# Fitting a nanobody to a charged helical surface

How does a binder grip helices where arginine, lysine and glutamate are mixed with leucine, isoleucine and methionine? It has to cover the nonpolar surface without leaving buried charges unpaired. That is the problem posed by our target, a phage protein from Monoglobus pectinilyticus.

Target sequence: MIRCNFNDLKVFRNNLGKLTNTEYDRLAEECCNEIAARLLRMTKQNTPVDTGHLKRSWKMEAARKNGNVWCSVVYNTADYAMYVEYGHRTTNHKGWVTGRFMLTNAEKEIERIVPQLLEKRLLQKLGELFD

Starting nanobody: QVQLVESGGGLVRPGGSLRLSCAASGSEQFDIDMGWYRQAPGKQRELVARIFPEFFEFYADSVKGRFTISRDNAKNAVYLQMNSLKPEDTAVYYCNADVGIHGFHDYWGQGTQVTVSS

All structures and binding outcomes here come from computed models of the complex, not from measurements. Numbering runs sequentially along each chain, not by an antibody scheme. Every mutation is in the nanobody, and each variant is compared with the parent sequence, the best design so far.

## D31Y/E54Q/G103E/F104Y

Problem: Binder D31 hydrogen-bonds to target R41 and Q45, and E54 forms a salt bridge with R41. The G103 backbone bonds to target K120, while F104 rests on I113 and Q116. What happens when all four change?

Solution: The result is a large predicted loss, with no reliable binding pose. Removing two acids near target R41 may contribute.

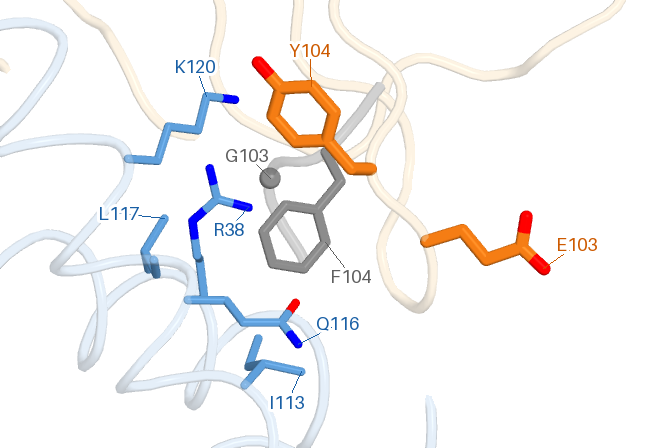
F104Y/G103E near target R38, I113, Q116, L117 and K120, with old side chains gray, new ones orange and target residues blue. The close-ups each come from a single predicted structure, whose polar contacts are dashed; the discussion ignores those that don't recur across predictions.

## R50Q/F56I/I101L

Problem: Binder R50 pairs with target E34 but lies near the like-charged R121. F56 touches target M60, and I101 touches M42. Do glutamine, isoleucine and leucine serve better?

Solution: They are expected to reduce affinity sharply. The modelled complex is too uncertain to show why.

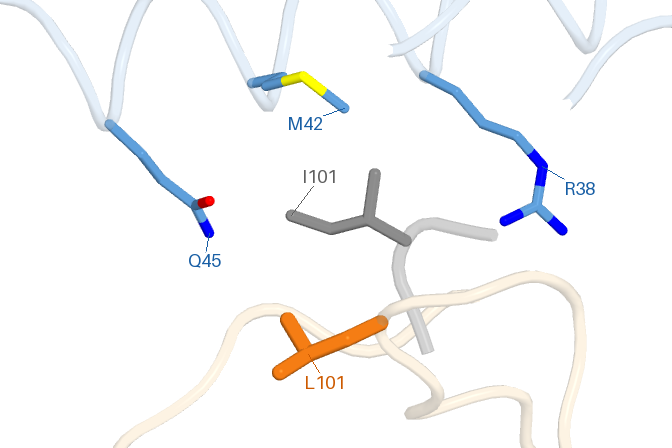
I101L beside target R38, M42 and Q45.

## E54Y/I101H/G103E

Problem: Binder E54 lies against target L40 and R41, I101 against M42, and G103 bonds to K120. How do two rings and a relocated acid fare?

Solution: A large loss is predicted, without a dependable pose. Glutamate might pair with target K120, but the CDR3 loop may need glycine's flexibility here.

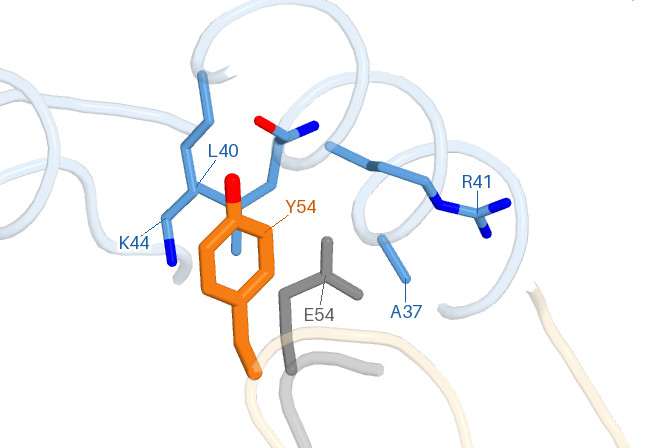
E54Y beside target A37, L40, R41 and K44.

## F56S/I101V/F104Y/D106K

Problem: Binder F56, I101 and F104 cover target M60, M42 and I113 respectively, and D106 pairs with K120. What follows from altering that packing and reversing the charge?

Solution: Predicted affinity falls steeply, and no clear pose emerges. A lysine facing target K120 plausibly turns attraction into repulsion, though the other mutations may matter too.

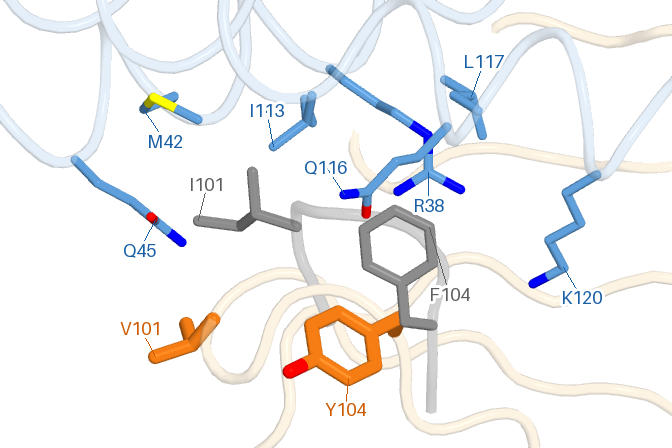
I101V/F104Y near target M42, Q45, I113 and Q116.

## E54D/F56L/G103P

Problem: In CDR2, E54 pairs with target R41 and F56 touches M60. In CDR3, G103 bonds to target K120. What if the first two shrink and the third stiffens?

Solution: This is a predicted loss, with the placement uncertain. Aspartate's shorter reach or proline's restricted backbone could be responsible.

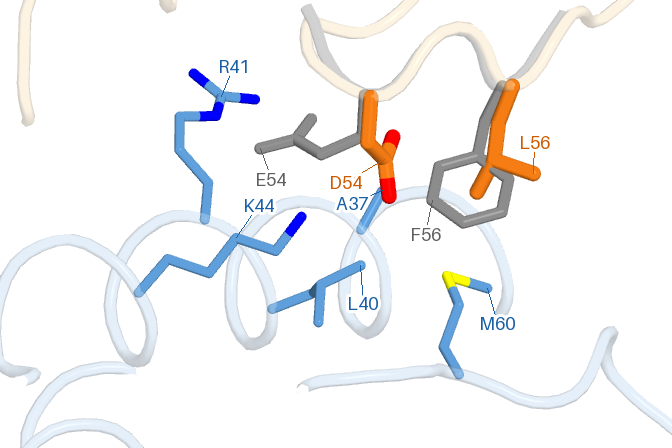
F56L/E54D near target L40, R41, K44 and M60.

## D33E/R50G/F58Y/F104L

Problem: Binder D33 forms salt bridges with target R38 and R41, as R50 does with E34. F58 touches target N33, and F104 touches I113 and Q116. How does resizing all four play out?

Solution: Binding is expected to weaken greatly, and no trustworthy pose remains. Glycine and leucine may leave gaps where larger side chains meet the helices.

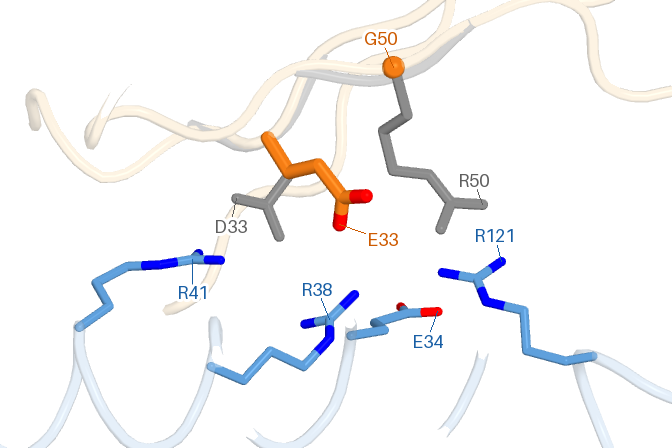
D33E/R50G near target E34, R38, R41 and R121.

## D33S/E54D/F104G

Problem: Binder D33 and E54 both pair with target R41, while F104 covers I113 and Q116. Does the site prefer three smaller residues?

Solution: The variant gives a large predicted loss and cannot be placed reliably. Losing the F104 ring is a plausible cause, since glycine offers no side chain to bury.

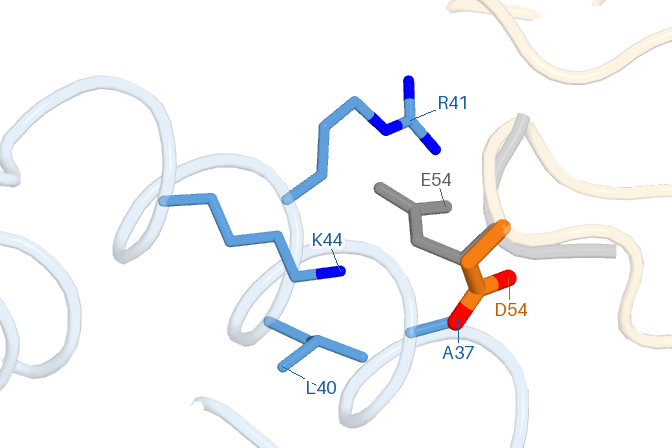
E54D beside target A37, L40, R41 and K44.

## I32L/D33I/F52L/H102R

Problem: Binder I32 has no steady contact, and D33 pairs with target R38 and R41. F52 lies on target E34 and A37, while H102 hydrogen-bonds to E109 and touches I113. What do three aliphatic residues and an arginine bring?

Solution: They bring a predicted gain, and this variant becomes the parent sequence. R102 forms a salt bridge with target E109 and hydrogen-bonds to Q45 and N46. I33 lies against target E34, R38 and R41, L52 adds N33 to its contacts, and L32 just grazes R41. Binder R50 gives up its E34 salt bridge and bonds to target Q124.

Arginine's long, positive side chain probably suits the polar patch around E109, and isoleucine can pack against the carbon stems of charged residues. Because the four mutations arrive together, none earns the credit alone.

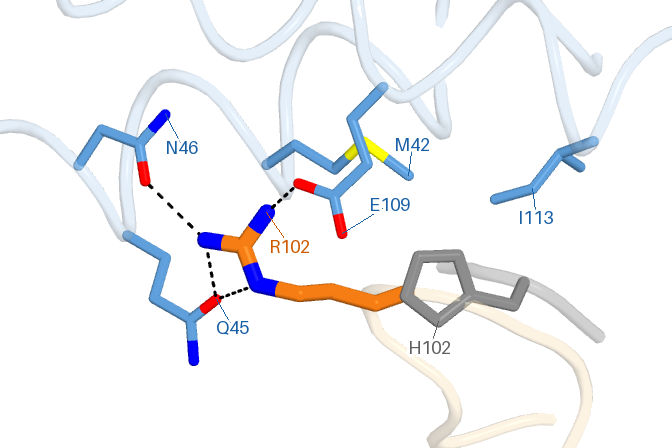
H102R among target M42, Q45, N46, E109 and I113.

## F58I/D98V/G100S/F104Y

Problem: Binder F58 now touches target E30, D98 pairs with R38, and the G100 backbone bonds to R41. F104 sits among target R38, Q116, L117 and K120. What comes of replacing them?

Solution: A large predicted loss follows, with no settled pose. Valine cannot balance the charge of target R38, and tyrosine's hydroxyl may fit poorly at position 104.

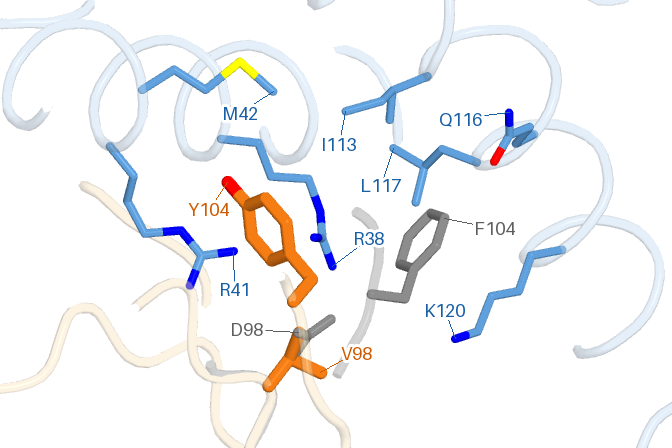
F104Y/D98V near target R38, R41, Q116, L117 and K120.

## D31Y/I33N/F56W

Problem: Binder D31 touches target R41, I33 spans E34, R38 and R41, and F56 meets N33, M60 and A62. Do two bulky rings and an amide help?

Solution: Together they are expected to reduce affinity substantially, leaving the pose unresolved. Crowding or lost nonpolar packing at position 33 could explain it.

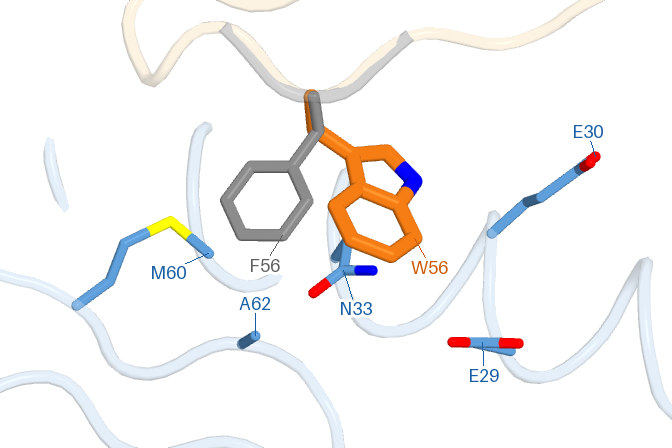
F56W near target E30, N33, M60 and A62.

## D31G/E54R/R102L

Problem: Binder D31 touches target R41, and E54 meets A37, L40 and M60. R102 links target Q45, N46 and E109. What does rearranging these charges do?

Solution: It causes a large predicted loss, with no convincing pose. Leucine cannot make the polar bonds of R102, and R54 may be repelled by target R41 and K44.

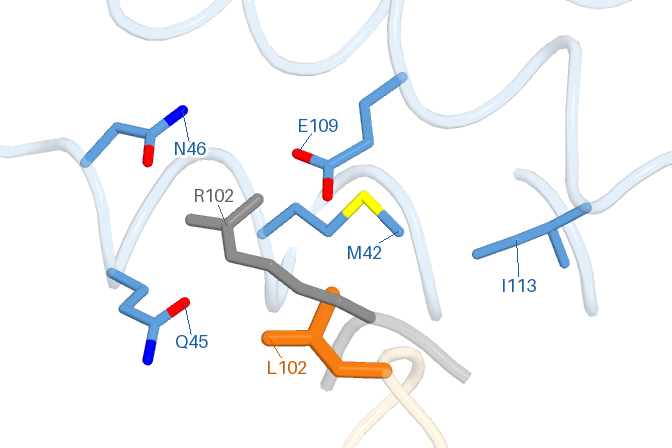
R102L near target Q45, N46 and E109.

## F58H/I101Q/F104G

Problem: Binder F58 touches target E30, I101 covers M42 and Q45, and F104 meets R38, Q116, L117 and K120. How does a less hydrophobic set perform?

Solution: Predicted binding is much weaker, and the nanobody shifts. H58 still touches target E30, but Q101 keeps only M42 and G104 merely brushes K120. New salt bridges, from binder D31 to target K44 and binder R50 to target E34, apparently cannot repay the lost packing.

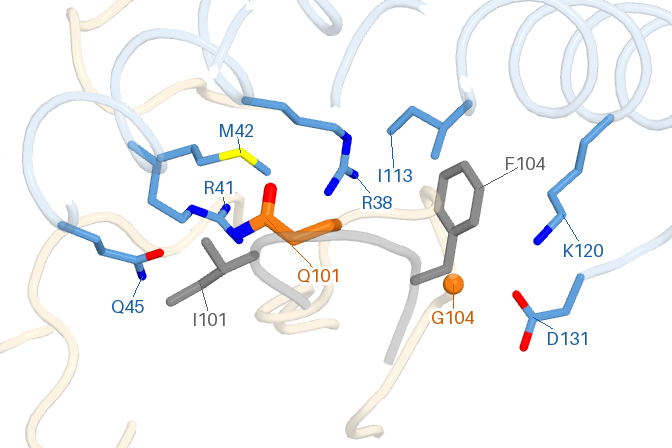
I101Q/F104G near target R38, M42, Q45 and K120.

## I101V/R102H/D106S

Problem: Binder I101 covers target M42 and Q45, while R102 and D106 pair with target E109 and K120. What if each becomes smaller?

Solution: The predicted loss is large and the geometry uncertain. Giving up two CDR3 salt bridges is a likely reason, as serine is neutral and histidine mostly so.

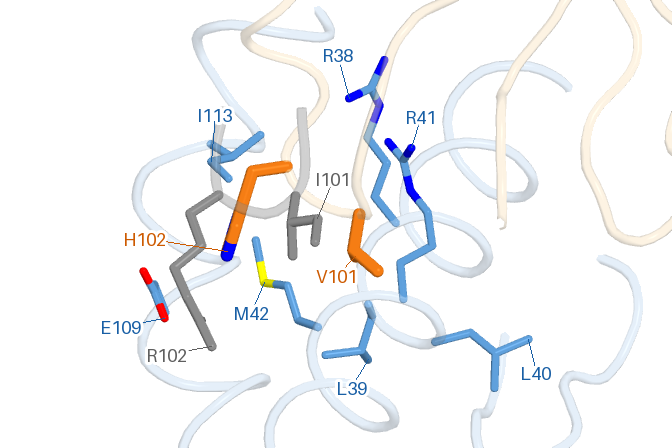
R102H/I101V near target R41, M42, E109 and I113.

## L32Y/R50P/D98F/F104I

Problem: Binder L32 grazes target R41, R50 bonds to Q124, and D98 pairs with R38. F104 lies between target R38 and the helix bearing L117. Does a less charged face suit the site?

Solution: It is expected to reduce affinity greatly, and no reliable pose appears. Proline may distort the binder's strand, while F98 would deprive target R38 of an acidic partner.

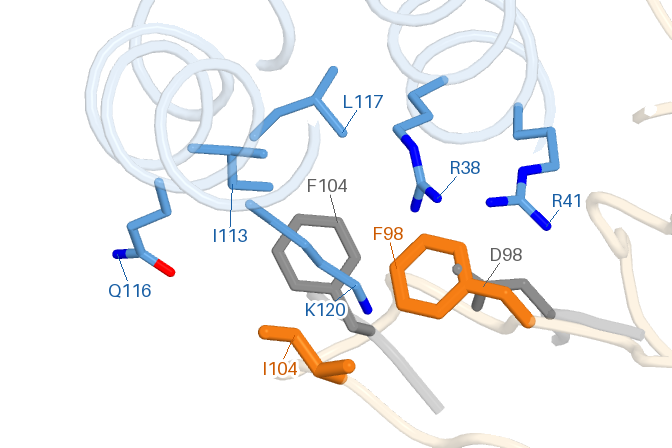
F104I/D98F near target R38, R41, L117 and K120.

## G100S/I101V/F104M

Problem: The binder's G100 backbone bonds to target R41, I101 covers M42 and Q45, and F104 contacts R38, Q116, L117 and K120. Where do these fairly conservative mutations lead?

Solution: They lead to a predicted loss. S100 lacks the backbone bond and only skims target R38. V101 keeps its neighbours and adds target R41, while M104 keeps all but K120. The missing bond, or a flexible chain replacing a flat ring, may loosen the fit.

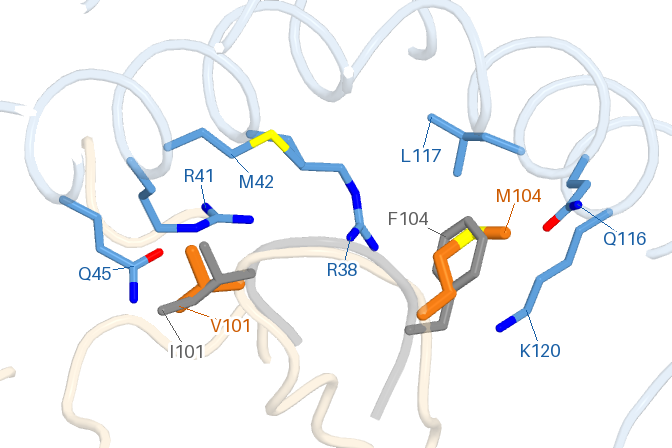
F104M/I101V near target R38, M42, Q45, Q116 and L117.

## E28T/P53F/F56P

Problem: Binder E28 and P53 make no steady contact, whereas F56 lies on target N33, M60 and A62. What if the acid becomes threonine, and proline and phenylalanine trade places?

Solution: The combination is expected to enhance affinity and becomes the parent sequence. F53 settles on target L40, R41 and K44, while T28 and P56 have no lasting contact. In the shifted pose, binder D31 pairs with target R41, L32 takes over from I33 against R38 and R41, and F55 lies on the patch that F56 vacates.

The new ring probably helps by covering a leucine and the carbon stems of two basic residues. Moving the proline may also reshape CDR2, and this variant cannot separate the effects.

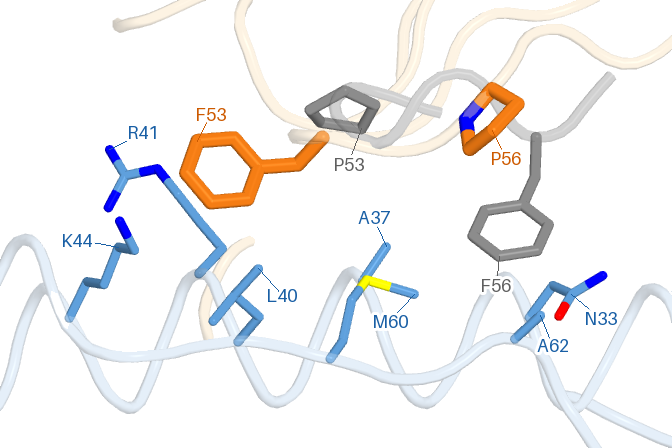
P53F/F56P near target N33, L40, R41, K44 and M60.

## I101V/R102I/D106S

Problem: Binder I101 touches target R41, M42 and Q45. R102 bonds to target N46 and pairs with E109, and D106 pairs with K120. How do three uncharged replacements compare?

Solution: They produce a large predicted loss and a shifted pose. I102 packs against target M42, E109, I110 and I113, but V101 loses Q45 and S106 has no steady partner. The added nonpolar contact seems a poor exchange for two salt bridges.

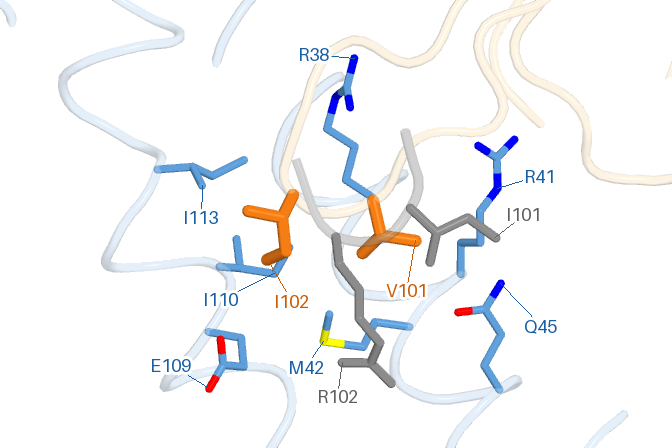
R102I/I101V near target M42, Q45, E109, I110 and I113.

## I33S/F53L/D98R

Problem: Binder I33 touches target E34, and F53 covers L40, R41 and K44. D98 pairs with target R38 but sits near the like-charged E34. What do two smaller residues and a charge reversal do?

Solution: Expected affinity drops steeply, with no credible pose. Arginine could attract target E34, but repulsion from R38 and reduced packing may outweigh that.

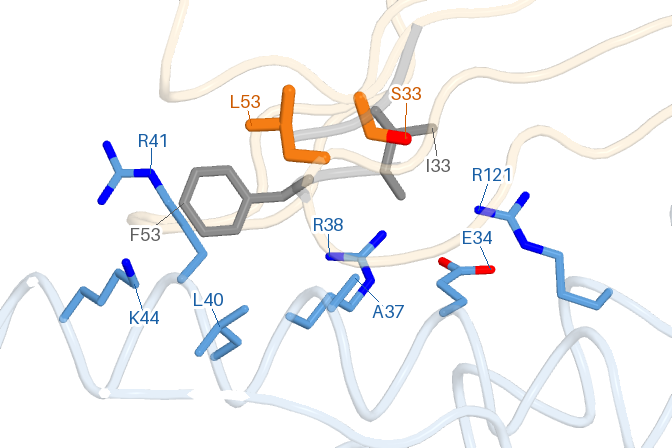
F53L/I33S near target E34, L40, R41 and K44.

## What this target wants from a binder

The best design combines I32L/D33I/F52L/H102R with E28T/P53F/F56P. It shows a large predicted gain over the start and a confidently modelled interface.

Final sequence: QVQLVESGGGLVRPGGSLRLSCAASGSTQFDLIMGWYRQAPGKQRELVARILFEFPEFYADSVKGRFTISRDNAKNAVYLQMNSLKPEDTAVYYCNADVGIRGFHDYWGQGTQVTVSS

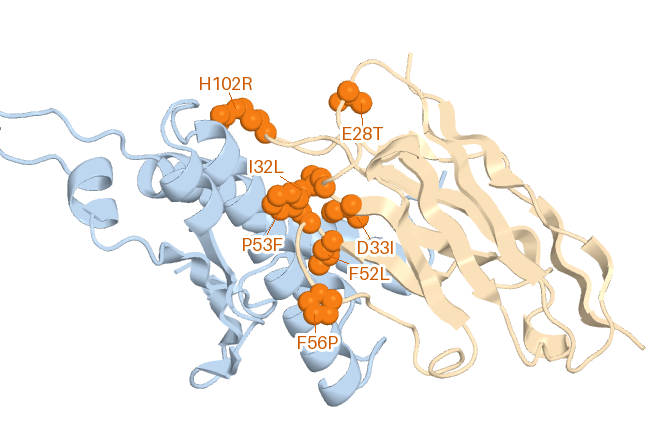
The final complex, with the target pale blue, the binder pale orange and mutated side chains as orange spheres.

The predictions favor nonpolar packing bordered by matched charges. Binder L32 and I33 supply aliphatic contact along the helix carrying target E34, R38 and R41. In CDR2, L52 covers target A37, and the F53 and F55 rings cover L40 and M60. In CDR3, I101 meets target M42, and F104 meets I113 and L117. Framework Y37, R45 and W108 gather around target F130, although no variant tests them.

Around this packing, the models favor acids at binder positions 31, 54, 98 and 106, facing target R41, K44, R38 and K120 respectively. Arginines at 50 and 102 answer target E34 and E109, and glycines at 100 and 103 offer backbone hydrogen bonds to target R38. Not every salt bridge is needed, since the best design does without those of binder D33.

The predictions argue against neutralizing or reversing the CDR3 charges at 98, 102 and 106, replacing the loop's glycines, or exchanging I101 or F104, even for similar residues. Every variant carries several mutations, so these preferences are inferred from combinations.